Researcher: The target is a DUF3575 domain-containing protein from Aequorivita sp.: MKQRMSFKAPIVLFFLLAINTLQANAQTESVIDSNNDSYITMNIFSPISVQNMSRWSVGYIQGINEKWKAGIDFGYGNETVSPFNFGHIDNKNYQLWEVRPELYYILDPARKTKKYFSAELFYINHSSIFRDGEYYTESDGKMAYDKLDYKREKYGFNLKYGFIIPFGKKLGMNVFTGAGLRIREVRFSNIVNPRIEDEEPDDDYFGANKHTTREGVAFGANFSLGCKLYFGL

The starting nanobody, numbered sequentially, is: EVQLVESGGGLVQPGGSLRLSCAASGFTGLLSIESWVRQAPGKGLEWVSYIIIISGSTNYADSVKGRFTISRDNSKNTLYLQMNSLRAEDTASYYCARGGPLAGGSPVWGQGTLVTVSS

A model of the two together, with the target as the first chain:
Amino acid sequence: MKQRMSFKAPIVLFFLLAINTLQANAQTESVIDSNNDSYITMNIFSPISVQNMSRWSVGYIQGINEKWKAGIDFGYGNETVSPFNFGHIDNKNYQLWEVRPELYYILDPARKTKKYFSAELFYINHSSIFRDGEYYTESDGKMAYDKLDYKREKYGFNLKYGFIIPFGKKLGMNVFTGAGLRIREVRFSNIVNPRIEDEEPDDDYFGANKHTTREGVAFGANFSLGCKLYFGL
Amino acid sequence: EVQLVESGGGLVQPGGSLRLSCAASGFTGLLSIESWVRQAPGKGLEWVSYIIIISGSTNYADSVKGRFTISRDNSKNTLYLQMNSLRAEDTASYYCARGGPLAGGSPVWGQGTLVTVSS
Repeated sequence: MKQRMSFKAPIVLFFLLAINTLQANAQTESVIDSNNDSYITMNIFSPISVQNMSRWSVGYIQGINEKWKAGIDFGYGNETVSPFNFGHIDNKNYQLWEVRPELYYILDPARKTKKYFSAELFYINHSSIFRDGEYYTESDGKMAYDKLDYKREKYGFNLKYGFIIPFGKKLGMNVFTGAGLRIREVRFSNIVNPRIEDEEPDDDYFGANKHTTREGVAFGANFSLGCKLYFGL
Repeated sequence: EVQLVESGGGLVQPGGSLRLSCAASGFTGLLSIESWVRQAPGKGLEWVSYIIIISGSTNYADSVKGRFTISRDNSKNTLYLQMNSLRAEDTASYYCARGGPLAGGSPVWGQGTLVTVSS
């Protein structure tokens, strides 16, 4: 079995190095304010997804000063470790991982509940095996298959608005909403028994294509709504 | 304002190689995709290859896989297409194009460069 991580290492390494540098600087300025501390986070809603494949996500946030924080989230899911998947995509034989570096700007650092704007970059790698399905080509129209390897990569950013809500000195919740732009790339491979369907050709179709049935690149909006628990370190 | 200018086309014998260039002026957005598209005489447009700028991810039409290589030099803002093992059916005008979600909806096209593969 071949497992390939299409990993964009320079971007992830850059953010990891930046986090390490910020952490060292924060430790040289001892401050009792929890806004300058380190946090471990867990995304509450990512294991239960309506429109995306389920995944478990954990993160780390480092306060830089009273205005700025930097963080990174990592996610992983497959059919075994993500038992609740309510998405429209077949949830069998999938593997998904993601990384989400984020930079926060705190609007009201003196308050207990912090409001913030943030910029988040994301990369999502999703692979699946589909069986007894259909796909479309420009030259041959609708095609059927017995088995198909599916790969989807998403790249993008979100601009977010959120609240960091403490429940005490070390525990709290980060609630957010946001929007951004993304690129989605879909590839099919190892197609078993591809055959032309005898249905009418659809010569008049628009760009609103299902990503499970068409290869290629699509642009679009991305929306983010969620809640993370955080634990101060 | 973005402008794309192709170069490197010409006459080459079957089995030969050419390298096309596409020099871009102006801003290249983070979520940009650059691509090569060709048009054989009397035929419609055929997509050849693309590269996603932020990730470097590439893909190719089946007709050119293994023979063509797309690449980009970010410091020169220049897109390349290395074409090896050229065949007569590769004869076409080659265009570069840039698109993305920040480009509105219409890609920016170059003027094209002619590649003729003939003995």

Modeller: All structures and effects on binding here are computed predictions, not measurements.

Researcher: The first round changes the binder with L31Y in CDR1 and T58W in CDR2. What happens?

Modeller: The pair is expected to hurt and is dropped. Leu31 lies against target Phe157, Leu181 and Ile183, while Thr58's backbone hydrogen-bonds to target Arg187. The variant cannot be placed reliably, and either bulky ring could be responsible.

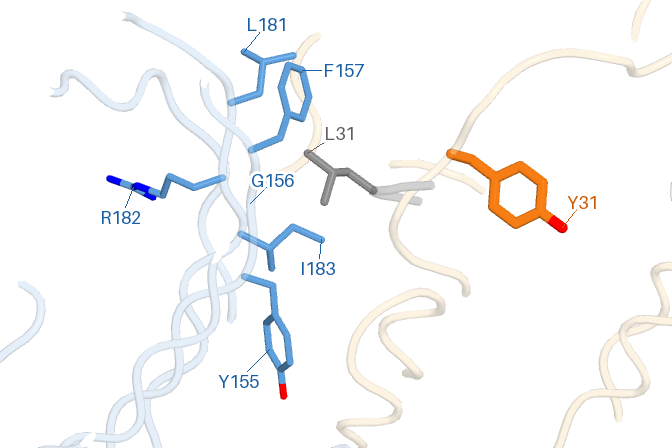
L31Y overlaid on the earlier pose near target Phe157 and Ile183, with the old side chain gray, the new orange and target residues blue. The close-ups each come from a single predicted structure, whose polar contacts are dashed; the text follows the consensus of the predictions, so the two can differ.

Researcher: What about P101F in CDR3?

Modeller: It is predicted to bind worse, so proline stays. Pro101 rests on target Leu181 and Phe219, whereas the phenylalanine's position is uncertain. Proline's compact, rigid ring may suit this spot.

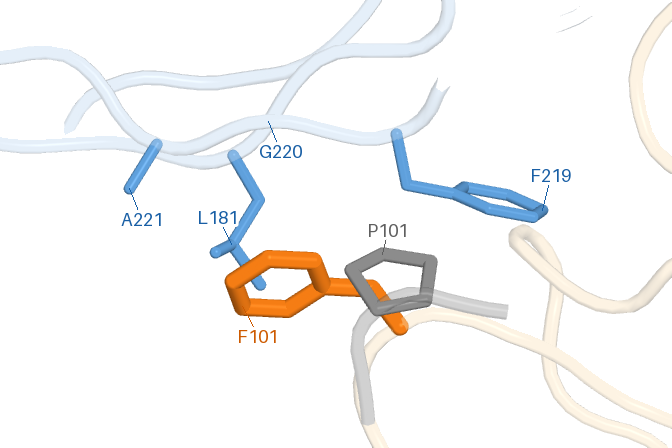
P101F beside target Leu181 and Phe219.

Researcher: And A103N, in the same loop?

Modeller: This is expected to help and is kept. Neither residue holds a steady contact with the target. Elsewhere, binder Ile33 loses target Ile183 and binder Ile54 loses target Ile11, so the contacts don't explain the gain.

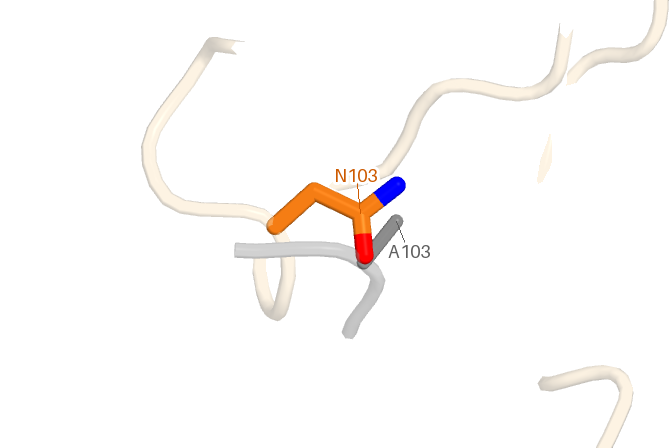
A103N, with no target residue near enough to draw.

Researcher: How does S55D in CDR2 fare?

Modeller: Predicted binding is far worse, and serine stays. In the best design so far, Ser55 touches and hydrogen-bonds to target Tyr155. The variant's pose is unresolved, but a charge may be costly against that aromatic ring.

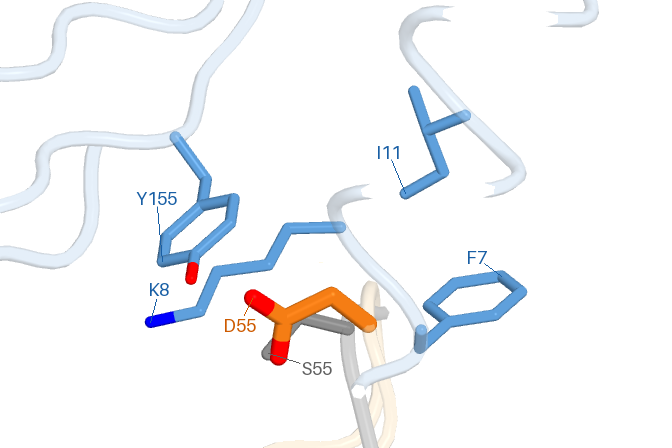
S55D overlaid on the earlier pose, near target Ile11 and Tyr155.

Researcher: What does I33V do in CDR1?

Modeller: It is predicted to bind better and carries forward. Valine keeps isoleucine's contacts with target Val217 and Phe219 and regains Ile183. The smaller side chain may settle more easily into this hydrophobic patch.

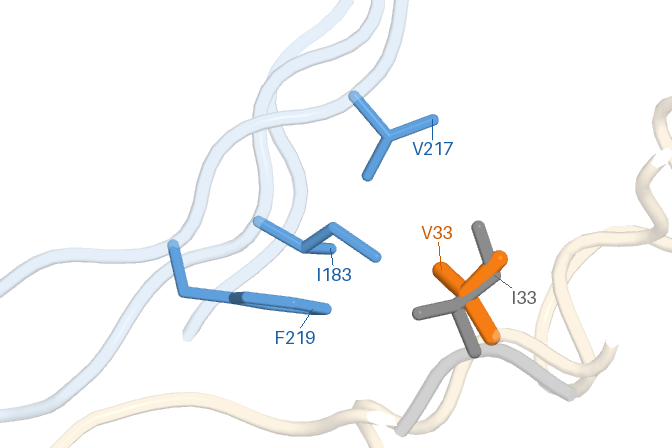
I33V among target Ile183, Val217 and Phe219.

Researcher: And L31D nearby?

Modeller: That is expected to hurt badly, so leucine remains. Leu31 now nestles among target Tyr155, Gly156, Phe157, Leu181, Arg182 and Ile183. Aspartate gives no dependable pose, plausibly because burying a charge on this largely nonpolar surface is unfavorable.

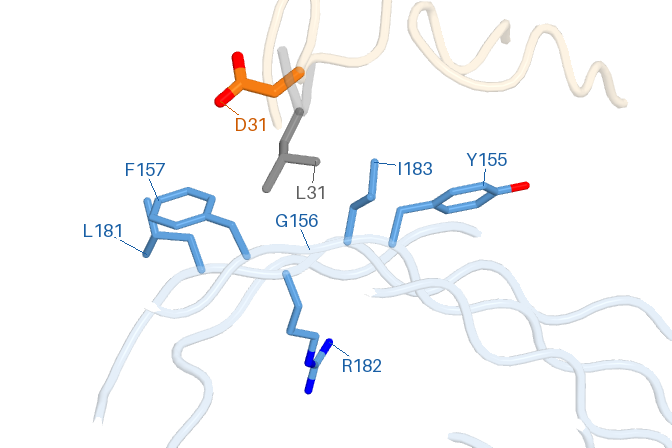
L31D overlaid on the earlier pose, near target Phe157, Leu181 and Ile183.

Researcher: What comes of S57T in CDR2?

Modeller: It is predicted to bind far worse and is discarded. Ser57 hydrogen-bonds to target Glu185 and Arg187. Threonine retains a hydroxyl, but its extra methyl may disturb that geometry; its own contacts are uncertain.

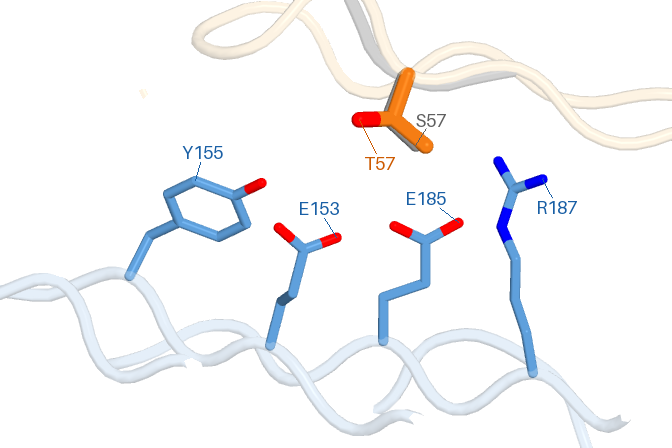
S57T overlaid on the earlier pose, near target Glu185 and Arg187.

Researcher: Suppose CDR1 takes S32T and V33L together.

Modeller: They are expected to hurt, and neither is kept. Ser32 only grazes target Ile183, while Val33 sits against Ile183, Val217 and Phe219 on the target. Leucine might crowd that patch, but the new pose is unclear and the changes aren't separated.

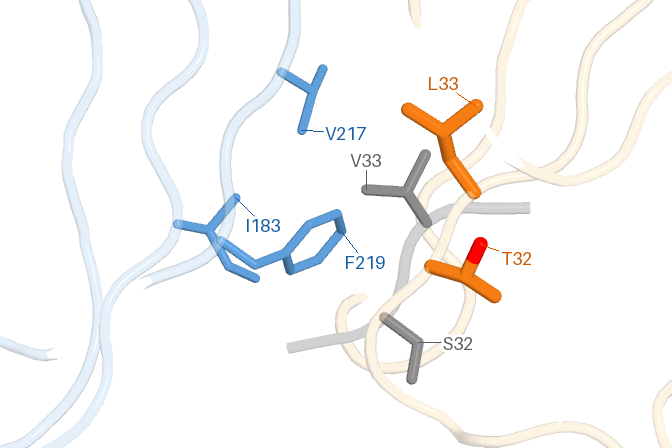
S32T and V33L with target Ile183, Val217 and Phe219.

Researcher: What about S57G?

Modeller: Much worse binding is predicted, so serine stays. Glycine lacks a hydroxyl to offer target Glu185 and Arg187, and the variant's placement is unreliable. Together with threonine, this suggests that both serine's hydroxyl and its small size matter.

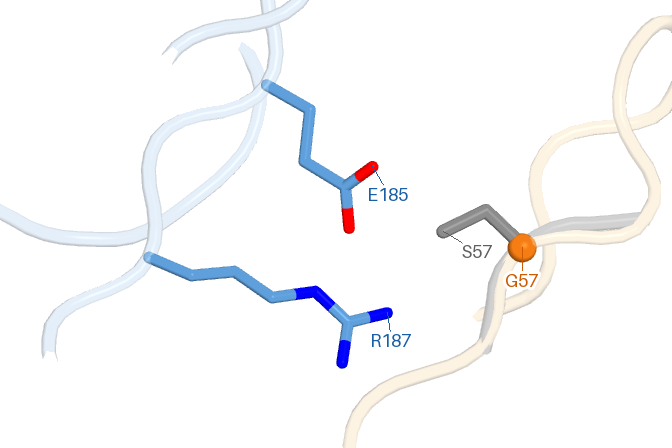
S57G overlaid on the earlier pose, beside target Glu185 and Arg187.

Researcher: And S57P with L102V in CDR3?

Modeller: This round is expected to hurt greatly and is set aside, its pose undetermined. Proline cannot reproduce serine's hydrogen bonding to target Glu185 and Arg187, and valine shortens the side chain that meets target Leu181. Either could contribute.

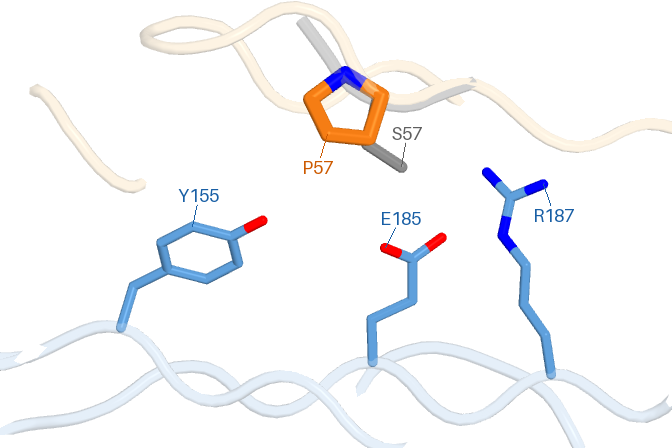
S57P overlaid on the earlier pose, near target Tyr155, Glu185 and Arg187.

Researcher: How do L31F and L102F do together?

Modeller: Predicted binding is about the same, so both leucines stay. Phe31 keeps target Gly156, Phe157 and Ile183 but loses Tyr155, Leu181 and Arg182. Phe102 keeps target Leu181 and adds Phe157. These hydrophobic rings seem tolerated together, perhaps with offsetting effects.

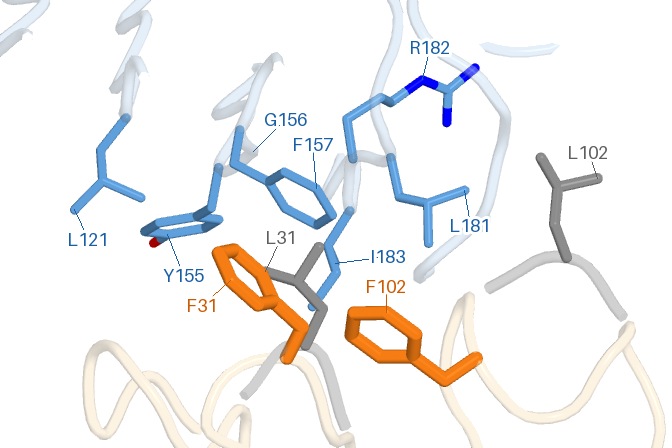
L31F and L102F with target Phe157, Leu181 and Ile183.

Researcher: What does G100T do in CDR3?

Modeller: It is expected to help and joins the best design so far. Like glycine, threonine only brushes target Phe219, so contacts offer no explanation. It may restrain the loop.

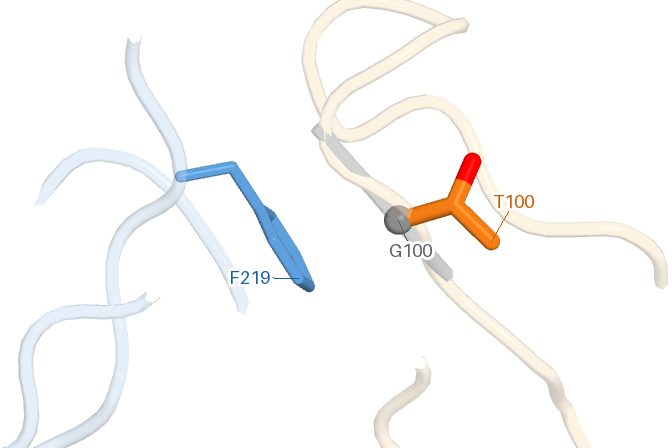
G100T near target Phe219, with the old binder overlaid on the new pose.

Researcher: And G105Y, further along that loop?

Modeller: Binding is predicted to be essentially unchanged, and glycine stays. Gly105 lightly touches target Phe219, while tyrosine finds no lasting partner on the target for its ring.

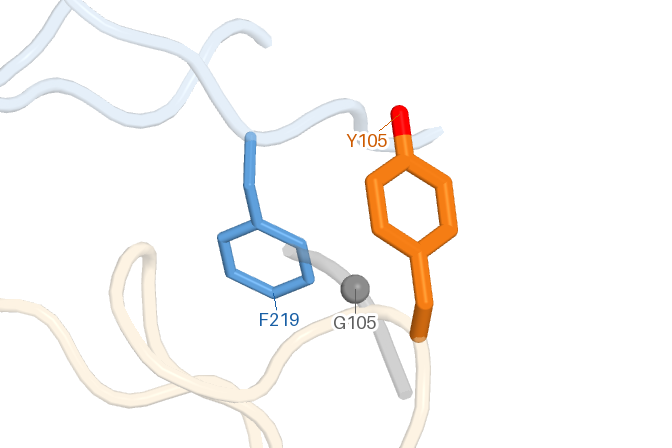
G105Y with target Phe219.

Researcher: How about I54Y in CDR2?

Modeller: That variant is predicted to bind worse and is dropped. Both side chains lie against target Tyr155, so the contacts leave the loss unexplained. Isoleucine's smaller, branched shape may fit better.

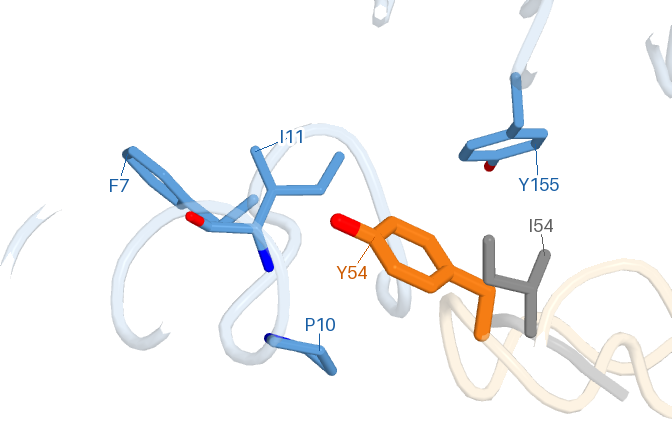
I54Y near target Phe7, Ile11 and Tyr155.

Researcher: What follows from Y50F in CDR2 with L102I?

Modeller: The pair is expected to hurt severely and isn't kept. Tyr50 contacts target Glu185 and Val217 and hydrogen-bonds to that glutamate, while Leu102 meets target Leu181. Losing the tyrosine hydroxyl is a plausible cause, but the new pose is uncertain and isoleucine may contribute.

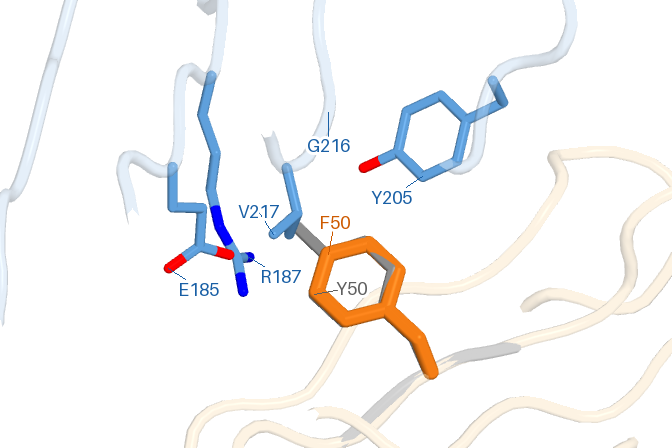
Y50F overlaid on the earlier pose, near target Glu185 and Val217.

Researcher: And G29F in CDR1 with G99S in CDR3?

Modeller: Better binding is predicted, and both carry forward. Phe29 grazes target Phe157, where glycine has no steady contact, and Ser99 turns a glancing touch on target Phe219 into packing. Added surface or stiffer loops could help, though neither change can take sole credit.

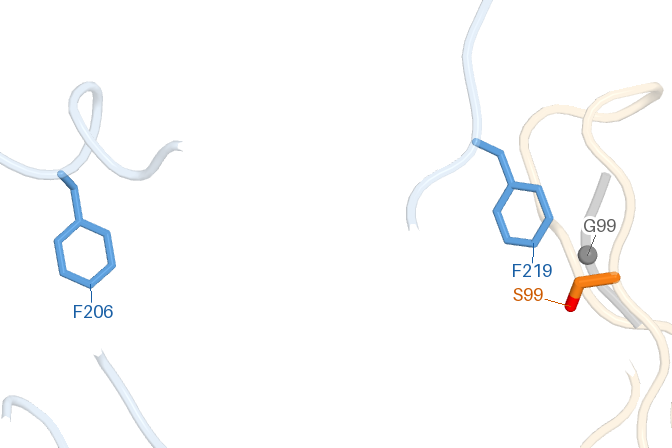
G99S near target Phe206 and Phe219.

Researcher: What about L30F in CDR1?

Modeller: It is expected to help and is kept. Leu30 makes no consistent contact, whereas Phe30 reaches target Leu121 and Phe157. Its larger ring probably extends the hydrophobic interface.

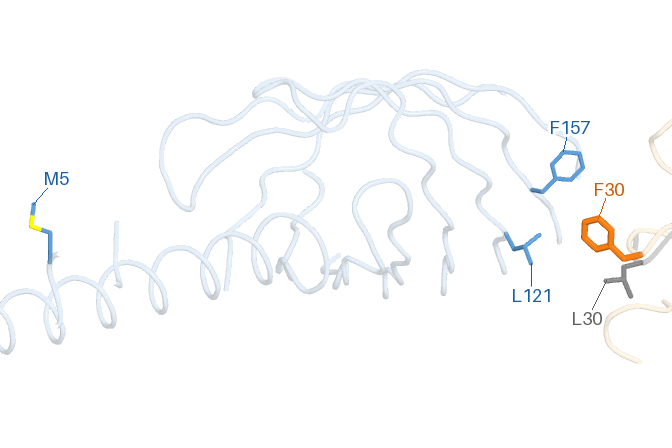
L30F near target Leu121 and Phe157.

Researcher: Which design is best overall?

Modeller: The one combining G29F, L30F, I33V, G99S, G100T and A103N. It is predicted to bind far better than the start, with a confidently modelled interface. Its sequence is: EVQLVESGGGLVQPGGSLRLSCAASGFTFFLSVESWVRQAPGKGLEWVSYIIIISGSTNYADSVKGRFTISRDNSKNTLYLQMNSLRAEDTASYYCARSTPLNGGSPVWGQGTLVTVSS

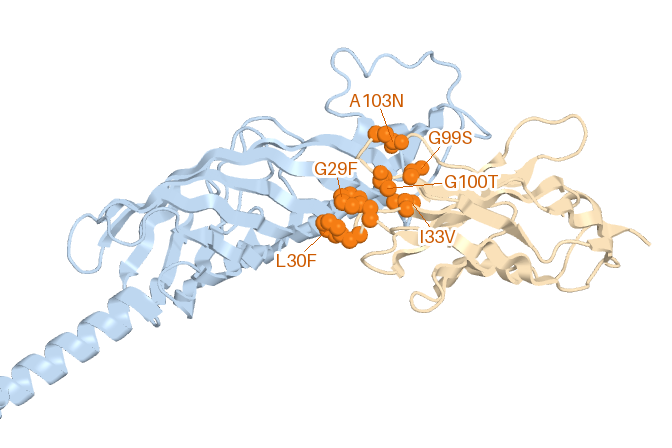
The final complex, with the target pale blue, the binder pale orange and side chains that differ from the start as orange spheres.

Researcher: What does this target want from a binder?

Modeller: The predictions favor hydrophobic side chains of suitable size across the target's strands. Binder Phe30 covers target Leu121 and Phe157, Leu31 covers target Phe157 and Ile183, and a small Val33 fits target Ile183 and Phe219. Binder Pro101 and Leu102 meet target Leu181, Ser99 meets target Phe219, and Ile52 and Ile54 lie against target Tyr155.

They also favor keeping CDR2's hydrogen bonds: Tyr50 to target Glu185, Ser55 to target Tyr155, Ser57 to target Glu185 and Arg187, and Thr58's backbone to that arginine. They argue against aspartate at binder positions 31 or 55, replacing Ser57, tyrosine at 54 and phenylalanine at 101.